The target is a PIN domain nuclease from a Pseudomonadota toxin-antitoxin system.

Target sequence: MPGLLLLDTHILLWAAGQPERLGRRALDLIKDTRNTPAFSVVSLWEVAIKLGLGRADFRAPDPRVLRRAWLDRGYREIPILSEHAIAVLRLPHLHGDPFDRMLIAQAEVEGATLVTADAAIARYPGPILHL

Starting minibinder: MTEEEKEDEKIDRIISKAFKEAEKAYLKTGDKFEEDEDAGFNFFQFWFLSVLKDELKEEGLDDKVKFLDELLKENFPEDEFEDVADEYLDDLNN

Modelled complex:
Amino acid sequence: MPGLLLLDTHILLWAAGQPERLGRRALDLIKDTRNTPAFSVVSLWEVAIKLGLGRADFRAPDPRVLRRAWLDRGYREIPILSEHAIAVLRLPHLHGDPFDRMLIAQAEVEGATLVTADAAIARYPGPILHL
Amino acid sequence: MTEEEKEDEKIDRIISKAFKEAEKAYLKTGDKFEEDEDAGFNFFQFWFLSVLKDELKEEGLDDKVKFLDELLKENFPEDEFEDVADEYLDDLNN
Repeated sequence: MPGLLLLDTHILLWAAGQPERLGRRALDLIKDTRNTPAFSVVSLWEVAIKLGLGRADFRAPDPRVLRRAWLDRGYREIPILSEHAIAVLRLPHLHGDPFDRMLIAQAEVEGATLVTADAAIARYPGPILHL
Repeated sequence: MTEEEKEDEKIDRIISKAFKEAEKAYLKTGDKFEEDEDAGFNFFQFWFLSVLKDELKEEGLDDKVKFLDELLKENFPEDEFEDVADEYLDDLNN
């Protein structure tokens, strides 16, 4: 897959509202026209659930606003398929965040590179770019 | 640890448990969705949210239970997965 970059949820949130937190490398990757930035429905799901449950350390816009903003920037939307859910079962159990585990599985199945600043995600096998 | 941090940790633990339960249910029922991949993931989402709601209810977090009730009603037709869910639950008890 030529240049498909699946952005993890935190990267997506920063791109939408706090781009200064991305750093130069991430901004250069996202702006490079050879790359196609993408977001997963999993990230919209994570935001919706954590906001709805009132997580004290979680702040994000409404997921409908986020989805519109990412689409307006030309980001590809990646749906969740049964093949993605099955692929999660083959991942080692290195940490407990189920949203992250689904993103890792999706990147593998879709031939995308998962872009993350999270060291816990970077421990997984697969096409992961740790900023 | 603040009261808010303790609640967040409890919510995280409940979310993780609900995902594990949904993974188990999907594995046991996956063959029912071989011809419809979207239906398979929709069942996974349905089961995850249902378990999450039940776990939050057991913890007495009623405002969060109300949120999940509304989310389930909005996104899943009544009875859509009744047969698959009943079959899975019956298998667990046998």

All structures and effects on binding described here are computed, and none has been tested by experiment.

## Step 1: Ser16

The binder substitution p.Ser16Glu leaves predicted affinity essentially unchanged. Ser16, in the first helix, hydrogen-bonds to the backbone of target Gly96, whereas glutamate simply rests against that residue. The bond appears dispensable, and the starting design remains the reference.

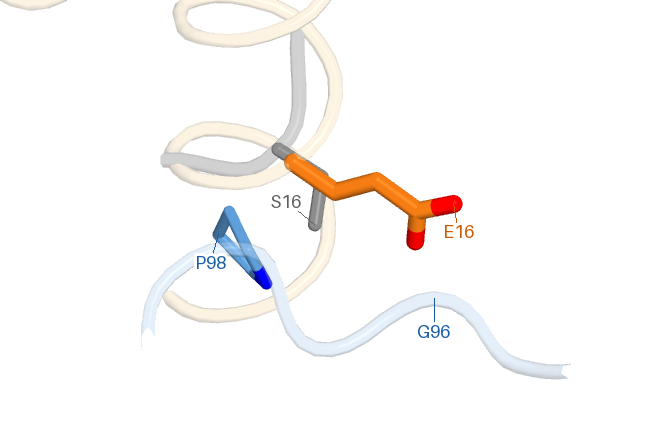
p.Ser16Glu near target Gly96 and Pro98, with the old side chain in gray, the new one in orange and target residues in blue. Only one of the repeated predictions is pictured each time, with dashes for its possible hydrogen bonds; the description keeps to bonds found in a majority of the models.

## Step 2: Glu74

With p.Glu74Lys, the binder is predicted to bind about as tightly as before. Neither side chain makes a lasting target contact from this third-helix position, which probably explains why reversing the charge matters so little. Glu74 stays.

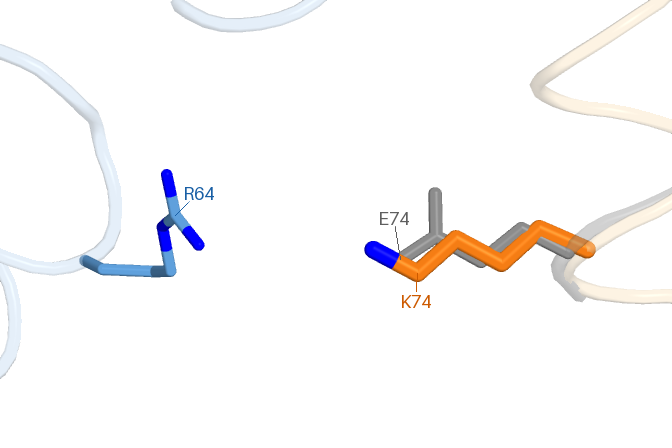
p.Glu74Lys, shown with target Arg64.

## Step 3: Glu37

p.Glu37Lys is expected to neither help nor hurt, and is not kept. Binder Glu37 lies in a loop, leaning on target Ser82 and hydrogen-bonding to it through the main chain. Lysine only grazes target Ser82 and Glu83, forming no salt bridge with the latter.

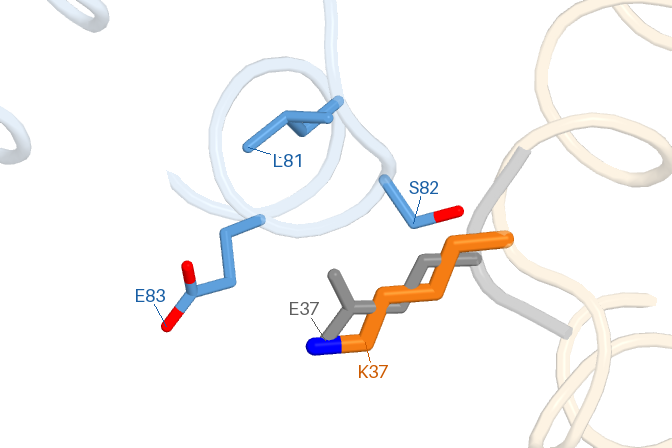
p.Glu37Lys beside target Leu81, Ser82 and Glu83.

## Step 4: Leu27

Predicted affinity is higher with p.Leu27Ala, which becomes the reference. Leu27, in the first helix, sits against target Leu89, and alanine hardly reaches it. However, binder Glu23 gains contact with target Val88 and a salt bridge to Arg101. A hydrogen bond to target Ser82 also appears from the binder's Phe41 backbone, while the one from Tyr26 disappears. Removing bulk may let the helix settle more favorably.

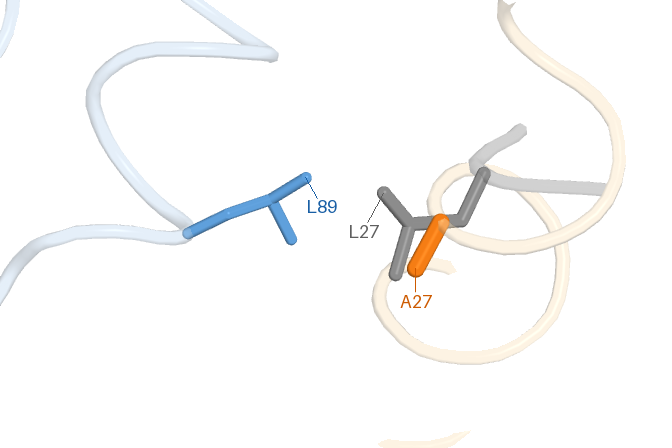
p.Leu27Ala opposite target Leu89.

## Step 5: Phe67

After p.Phe67Met, the binder is predicted to bind much more weakly, so Phe67 stays. Its ring extends from the third helix to cover target Gly52 and Leu53. A flat ring plausibly suits the exposed backbone at a glycine better than a flexible chain does, but the variant cannot be placed reliably enough to check.

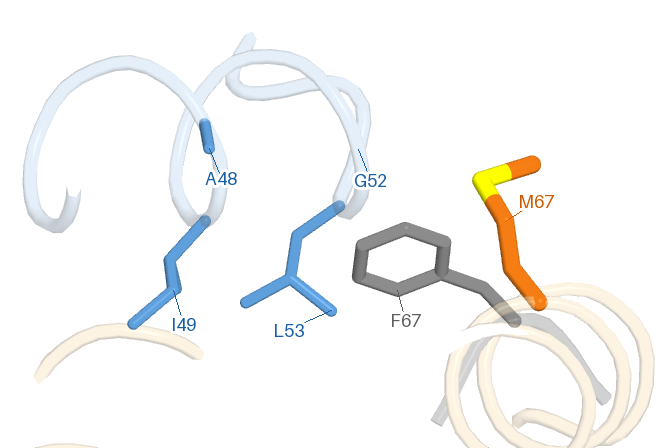
p.Phe67Met with target Ala48, Ile49, Gly52 and Leu53.

## Step 6: Phe41

p.Phe41Leu is expected to hurt and is dropped. In the binder's second helix, both residues touch target Ile80, but the backbone hydrogen bond to target Ser82 is lost with leucine. The smaller, branched side chain may seat this segment differently, and a new contact from binder Glu37 to Ser82 does not make up for it.

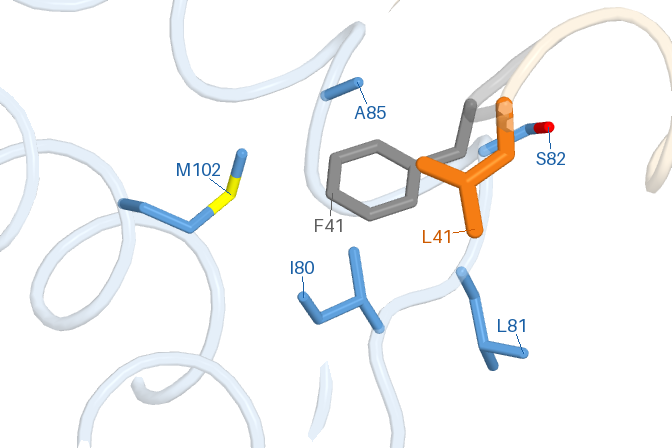
p.Phe41Leu among target Ile80, Leu81, Ser82, Ala85 and Met102.

## Step 7: Lys64

Predicted affinity is far lower with p.Lys64Phe, and the reference stands. From the third helix, binder Lys64 lies along target Leu53 and hydrogen-bonds to its backbone. Lysine offers both a greasy stem and a polar tip, whereas a phenyl ring cannot donate that bond. This may explain the loss, although the variant has no trustworthy modeled position.

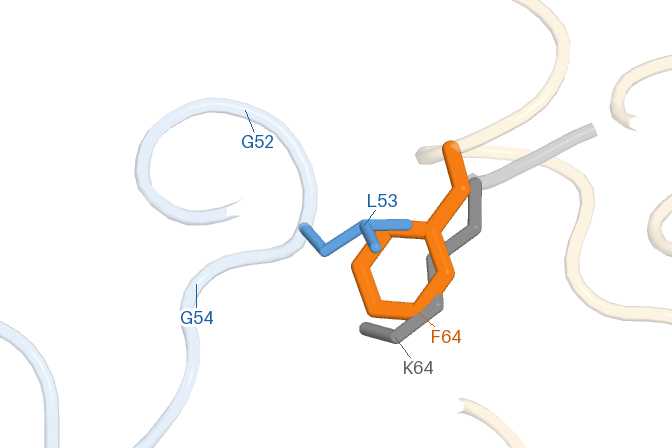
p.Lys64Phe near target Gly52, Leu53 and Gly54.

## Step 8: Phe19

The p.Phe19Met variant is predicted to bind more tightly and becomes the reference. Methionine keeps this first-helix position's contacts with target Pro98 and Phe99 and also reaches Trp45, perhaps because it can bend between the rings. Binder Lys20 now meets target His93, and binder Leu52 meets target Leu53. A close approach between like charges, binder Asp8 and target Asp57, is also relieved.

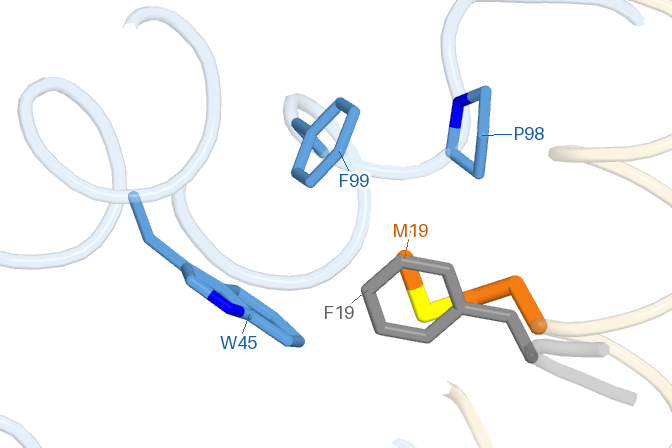
p.Phe19Met with target Trp45, Pro98 and Phe99.

## Step 9: Ile11

p.Ile11Val lowers predicted affinity, so isoleucine is retained. Ile11, in the first helix, spans target Leu53 and Arg55, but valine, one carbon shorter, reaches only Arg55. The binder's recently gained Lys20 and Leu52 contacts vanish, and its Asp8 again approaches target Asp57. Nonpolar reach seems to matter here.

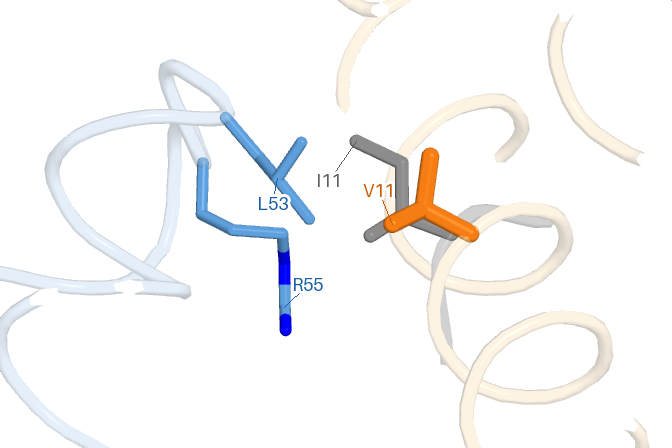
p.Ile11Val facing target Leu53 and Arg55.

## Step 10: Ile15

Weaker binding is predicted for p.Ile15Gln, which is set aside. One helical turn beyond Ile11, binder Ile15 nestles against target Leu53 and Phe99, while glutamine only skims these and Arg55. Binder Ile11 also loses target Leu53, and binder Met19 loses target Trp45 and Phe99. A polar amide apparently loosens the whole hydrophobic cluster.

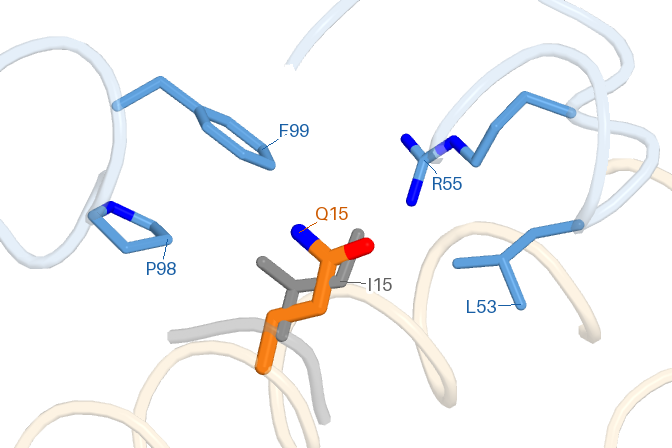
p.Ile15Gln with target Leu53, Arg55, Pro98 and Phe99.

## Step 11: Ile11

p.Ile11Gln is expected to hurt, and Ile11 again stays. Glutamine keeps the contact with target Arg55 but trades nonpolar packing against target Leu53 for a hydrogen bond to its backbone. As with valine, binder Leu52 loses Leu53 too, and binder Asp8 nears target Asp57. Both variants suggest that covering Leu53 is what counts at this position.

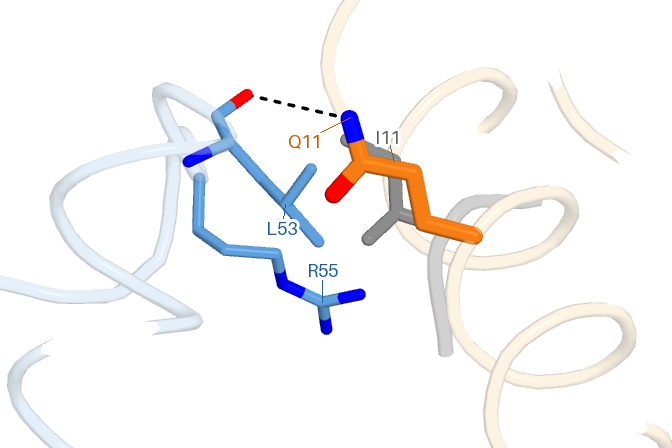
p.Ile11Gln beside target Leu53 and Arg55.

## Step 12: Tyr26

With p.Tyr26Phe, predicted affinity is higher, giving a new reference. The ring, on the first helix, keeps target Ala85 and Ile86 and adds Leu89. The tyrosine hydroxyl lost its bond to target Ser82 in step 4, so removing it probably costs little and suits this nonpolar surface. Binder Phe41 also gains target Met102, and binder Leu68 gains target Leu53.

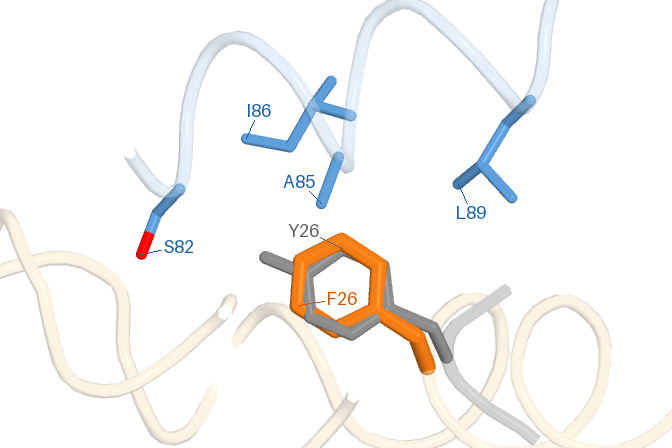
p.Tyr26Phe against target Ser82, Ala85, Ile86 and Leu89.

## Step 13: Phe41

p.Phe41Met is predicted to bind much more weakly and is not adopted. In the current reference, binder Phe41 touches target Trp45, Ile80 and Met102. Methionine keeps Ile80 and the backbone bond to target Ser82, and picks up Leu81, but misses Trp45 and Met102. Binder Glu37 also loses its backbone-to-backbone bond with Ser82. In these surroundings, methionine seems to fill the space less well than the ring.

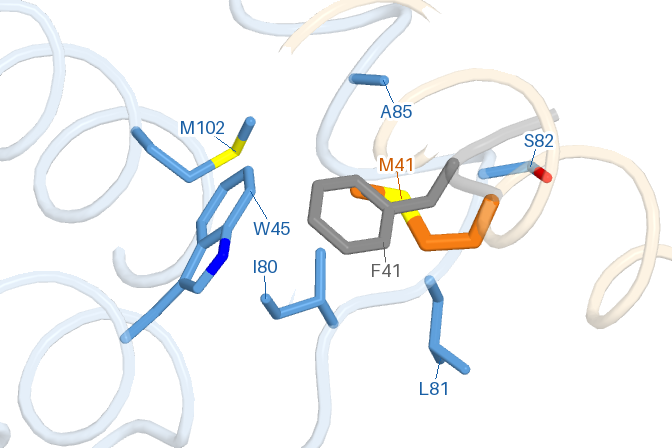
p.Phe41Met among target Trp45, Ile80, Leu81, Ser82, Ala85 and Met102.

## Step 14: Asn75

Predicted affinity holds about level with p.Asn75His, and the reference is unchanged. As at neighboring position 74 in the binder's third helix, neither residue engages the target consistently.

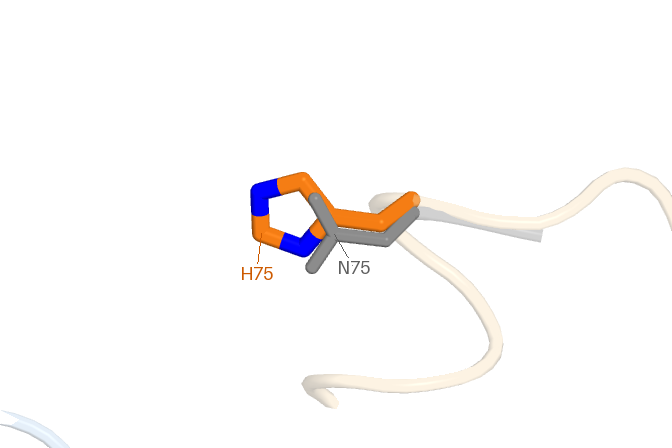
p.Asn75His, with no target residue near enough to be drawn.

## Step 15: Asp8, Ala27 and Asp31

Together, p.Asp8Leu, p.Ala27Glu and p.Asp31Glu are expected to hurt greatly, and none is kept. All lie in the binder's first helix. Asp8 forms a salt bridge with target Arg55 and hydrogen bonds to the backbone of Ala56 and Asp57, which a leucine side chain cannot do. Ala27 by now touches target Leu89, an unpromising neighbor for a charge, while Asp31 has no stable partner on the target. The variant's placement is too uncertain to read, and the loss cannot be assigned to any one substitution.

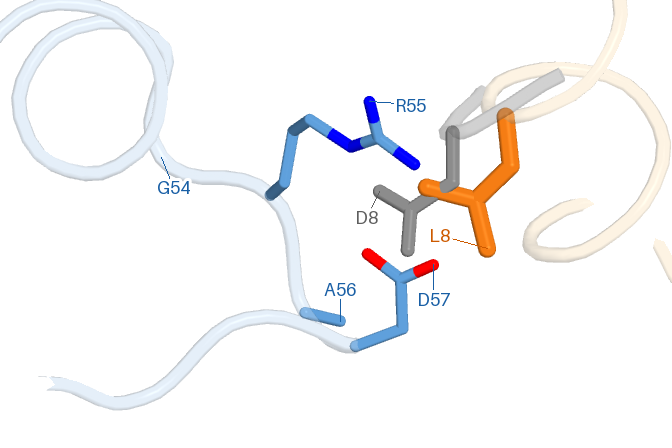
p.Asp8Leu beside target Gly54, Arg55, Ala56 and Asp57.

## Step 16: Phe41

Tried in the current reference, p.Phe41Leu gives much lower predicted affinity and is discarded. Leucine touches target Ile80 and Leu81 but gives up the ring's contacts with Trp45 and Met102. Backbone hydrogen bonds to target Ser82 are lost from binder positions 37, 40 and 41. The penalty exceeds that in step 6, perhaps because phenylalanine now has more contacts to lose.

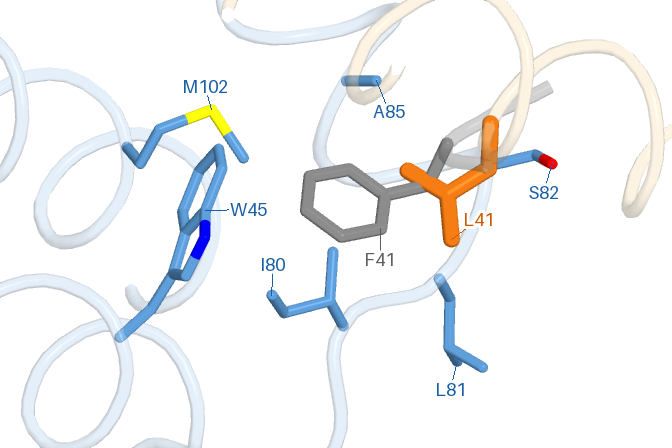
p.Phe41Leu with target Trp45, Ile80, Leu81, Ser82, Ala85 and Met102.

## Step 17: Asp8

The binder is predicted to bind more weakly with p.Asp8Asn, so Asp8 remains. Asparagine still lies against target Arg55 and Ala56 and bonds to the Ala56 backbone. However, the salt bridge to Arg55 becomes an ordinary hydrogen bond, and the bond to the target's Asp57 backbone is lost. Since the two side chains are so alike in shape, the negative charge is the likely difference.

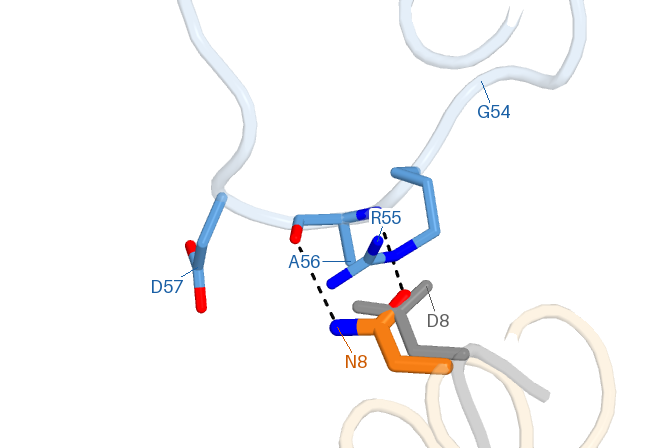
p.Asp8Asn at target Gly54, Arg55, Ala56 and Asp57.

## Step 18: Ile15, Phe41 and Leu49

The combination of p.Ile15Leu, p.Phe41Met and p.Leu49Tyr raises predicted affinity, and all three are carried forward. Binder Leu15 keeps target Leu53 and Phe99 and adds Lys50. In the binder's second helix, Leu49 only brushes target Ile49, whereas Tyr49 lies against both Ile49 and Trp45 and hydrogen-bonds to the latter. Binder Met41 trades target Met102 for Leu81 but, unlike in step 13, keeps Trp45.

Because p.Phe41Met alone is expected to hurt greatly, its companions may either reshape its surroundings or outweigh its cost. No single substitution can be credited.

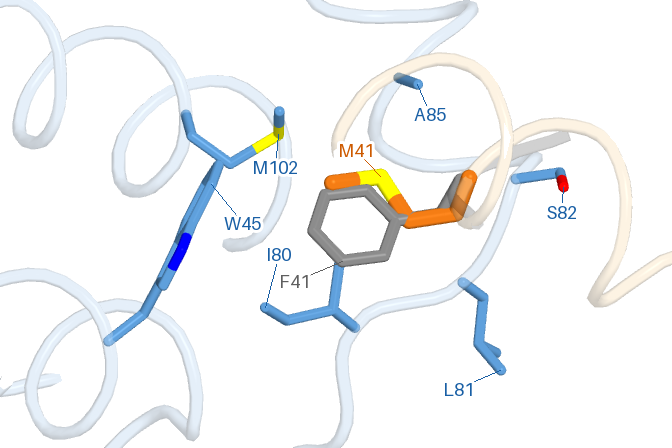
p.Phe41Met, as part of the triple substitution, with target Trp45, Ile80, Leu81, Ser82, Ala85 and Met102.

## What the predictions favor

The best design is the one from step 18, carrying p.Ile15Leu, p.Phe19Met, p.Tyr26Phe, p.Leu27Ala, p.Phe41Met and p.Leu49Tyr. It is predicted to bind much more tightly than the start, and its interface is modeled with confidence.

Final sequence: MTEEEKEDEKIDRILSKAMKEAEKAFAKTGDKFEEDEDAGMNFFQFWFYSVLKDELKEEGLDDKVKFLDELLKENFPEDEFEDVADEYLDDLNN

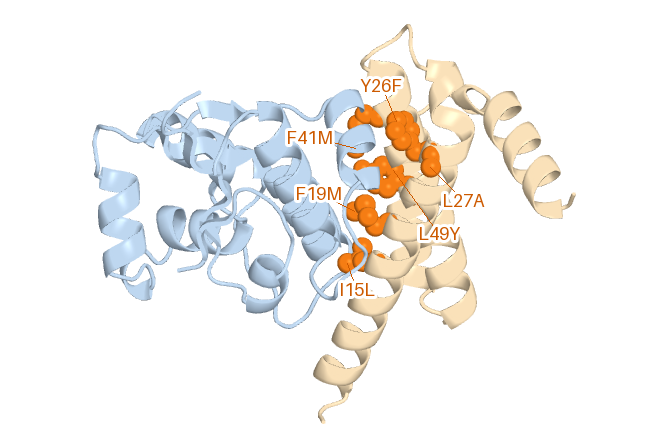
The final complex, with the target in pale blue, the binder in pale orange and side chains that differ from the start as orange spheres.

The predictions favor broad nonpolar coverage of target Trp45, Leu53, Pro98 and Phe99. On the binder, that means isoleucine at 11, isoleucine or leucine at 15, flexible methionine at 19 and an aromatic ring at 67. Along target Ala85 to Leu89, they prefer phenylalanine at binder position 26 and a small residue at 27. Binder position 41 does best with phenylalanine when changed alone, and methionine is supported only alongside Leu15 and Tyr49.

Polar anchors border this surface. Binder Asp8 and Asp12 pair with target Arg55, and binder Glu23 with target Arg101. Binder Lys64 bonds to the target's Leu53 backbone, and the binder's main chain at 37, 40 and 41 holds target Ser82.

The models argue against neutralizing binder Asp8, shortening Ile11, placing glutamine at 11 or 15, or using leucine at 41, phenylalanine at 64 or methionine at 67. The substitutions tried at binder positions 16, 37, 74 and 75 offer no predicted gain.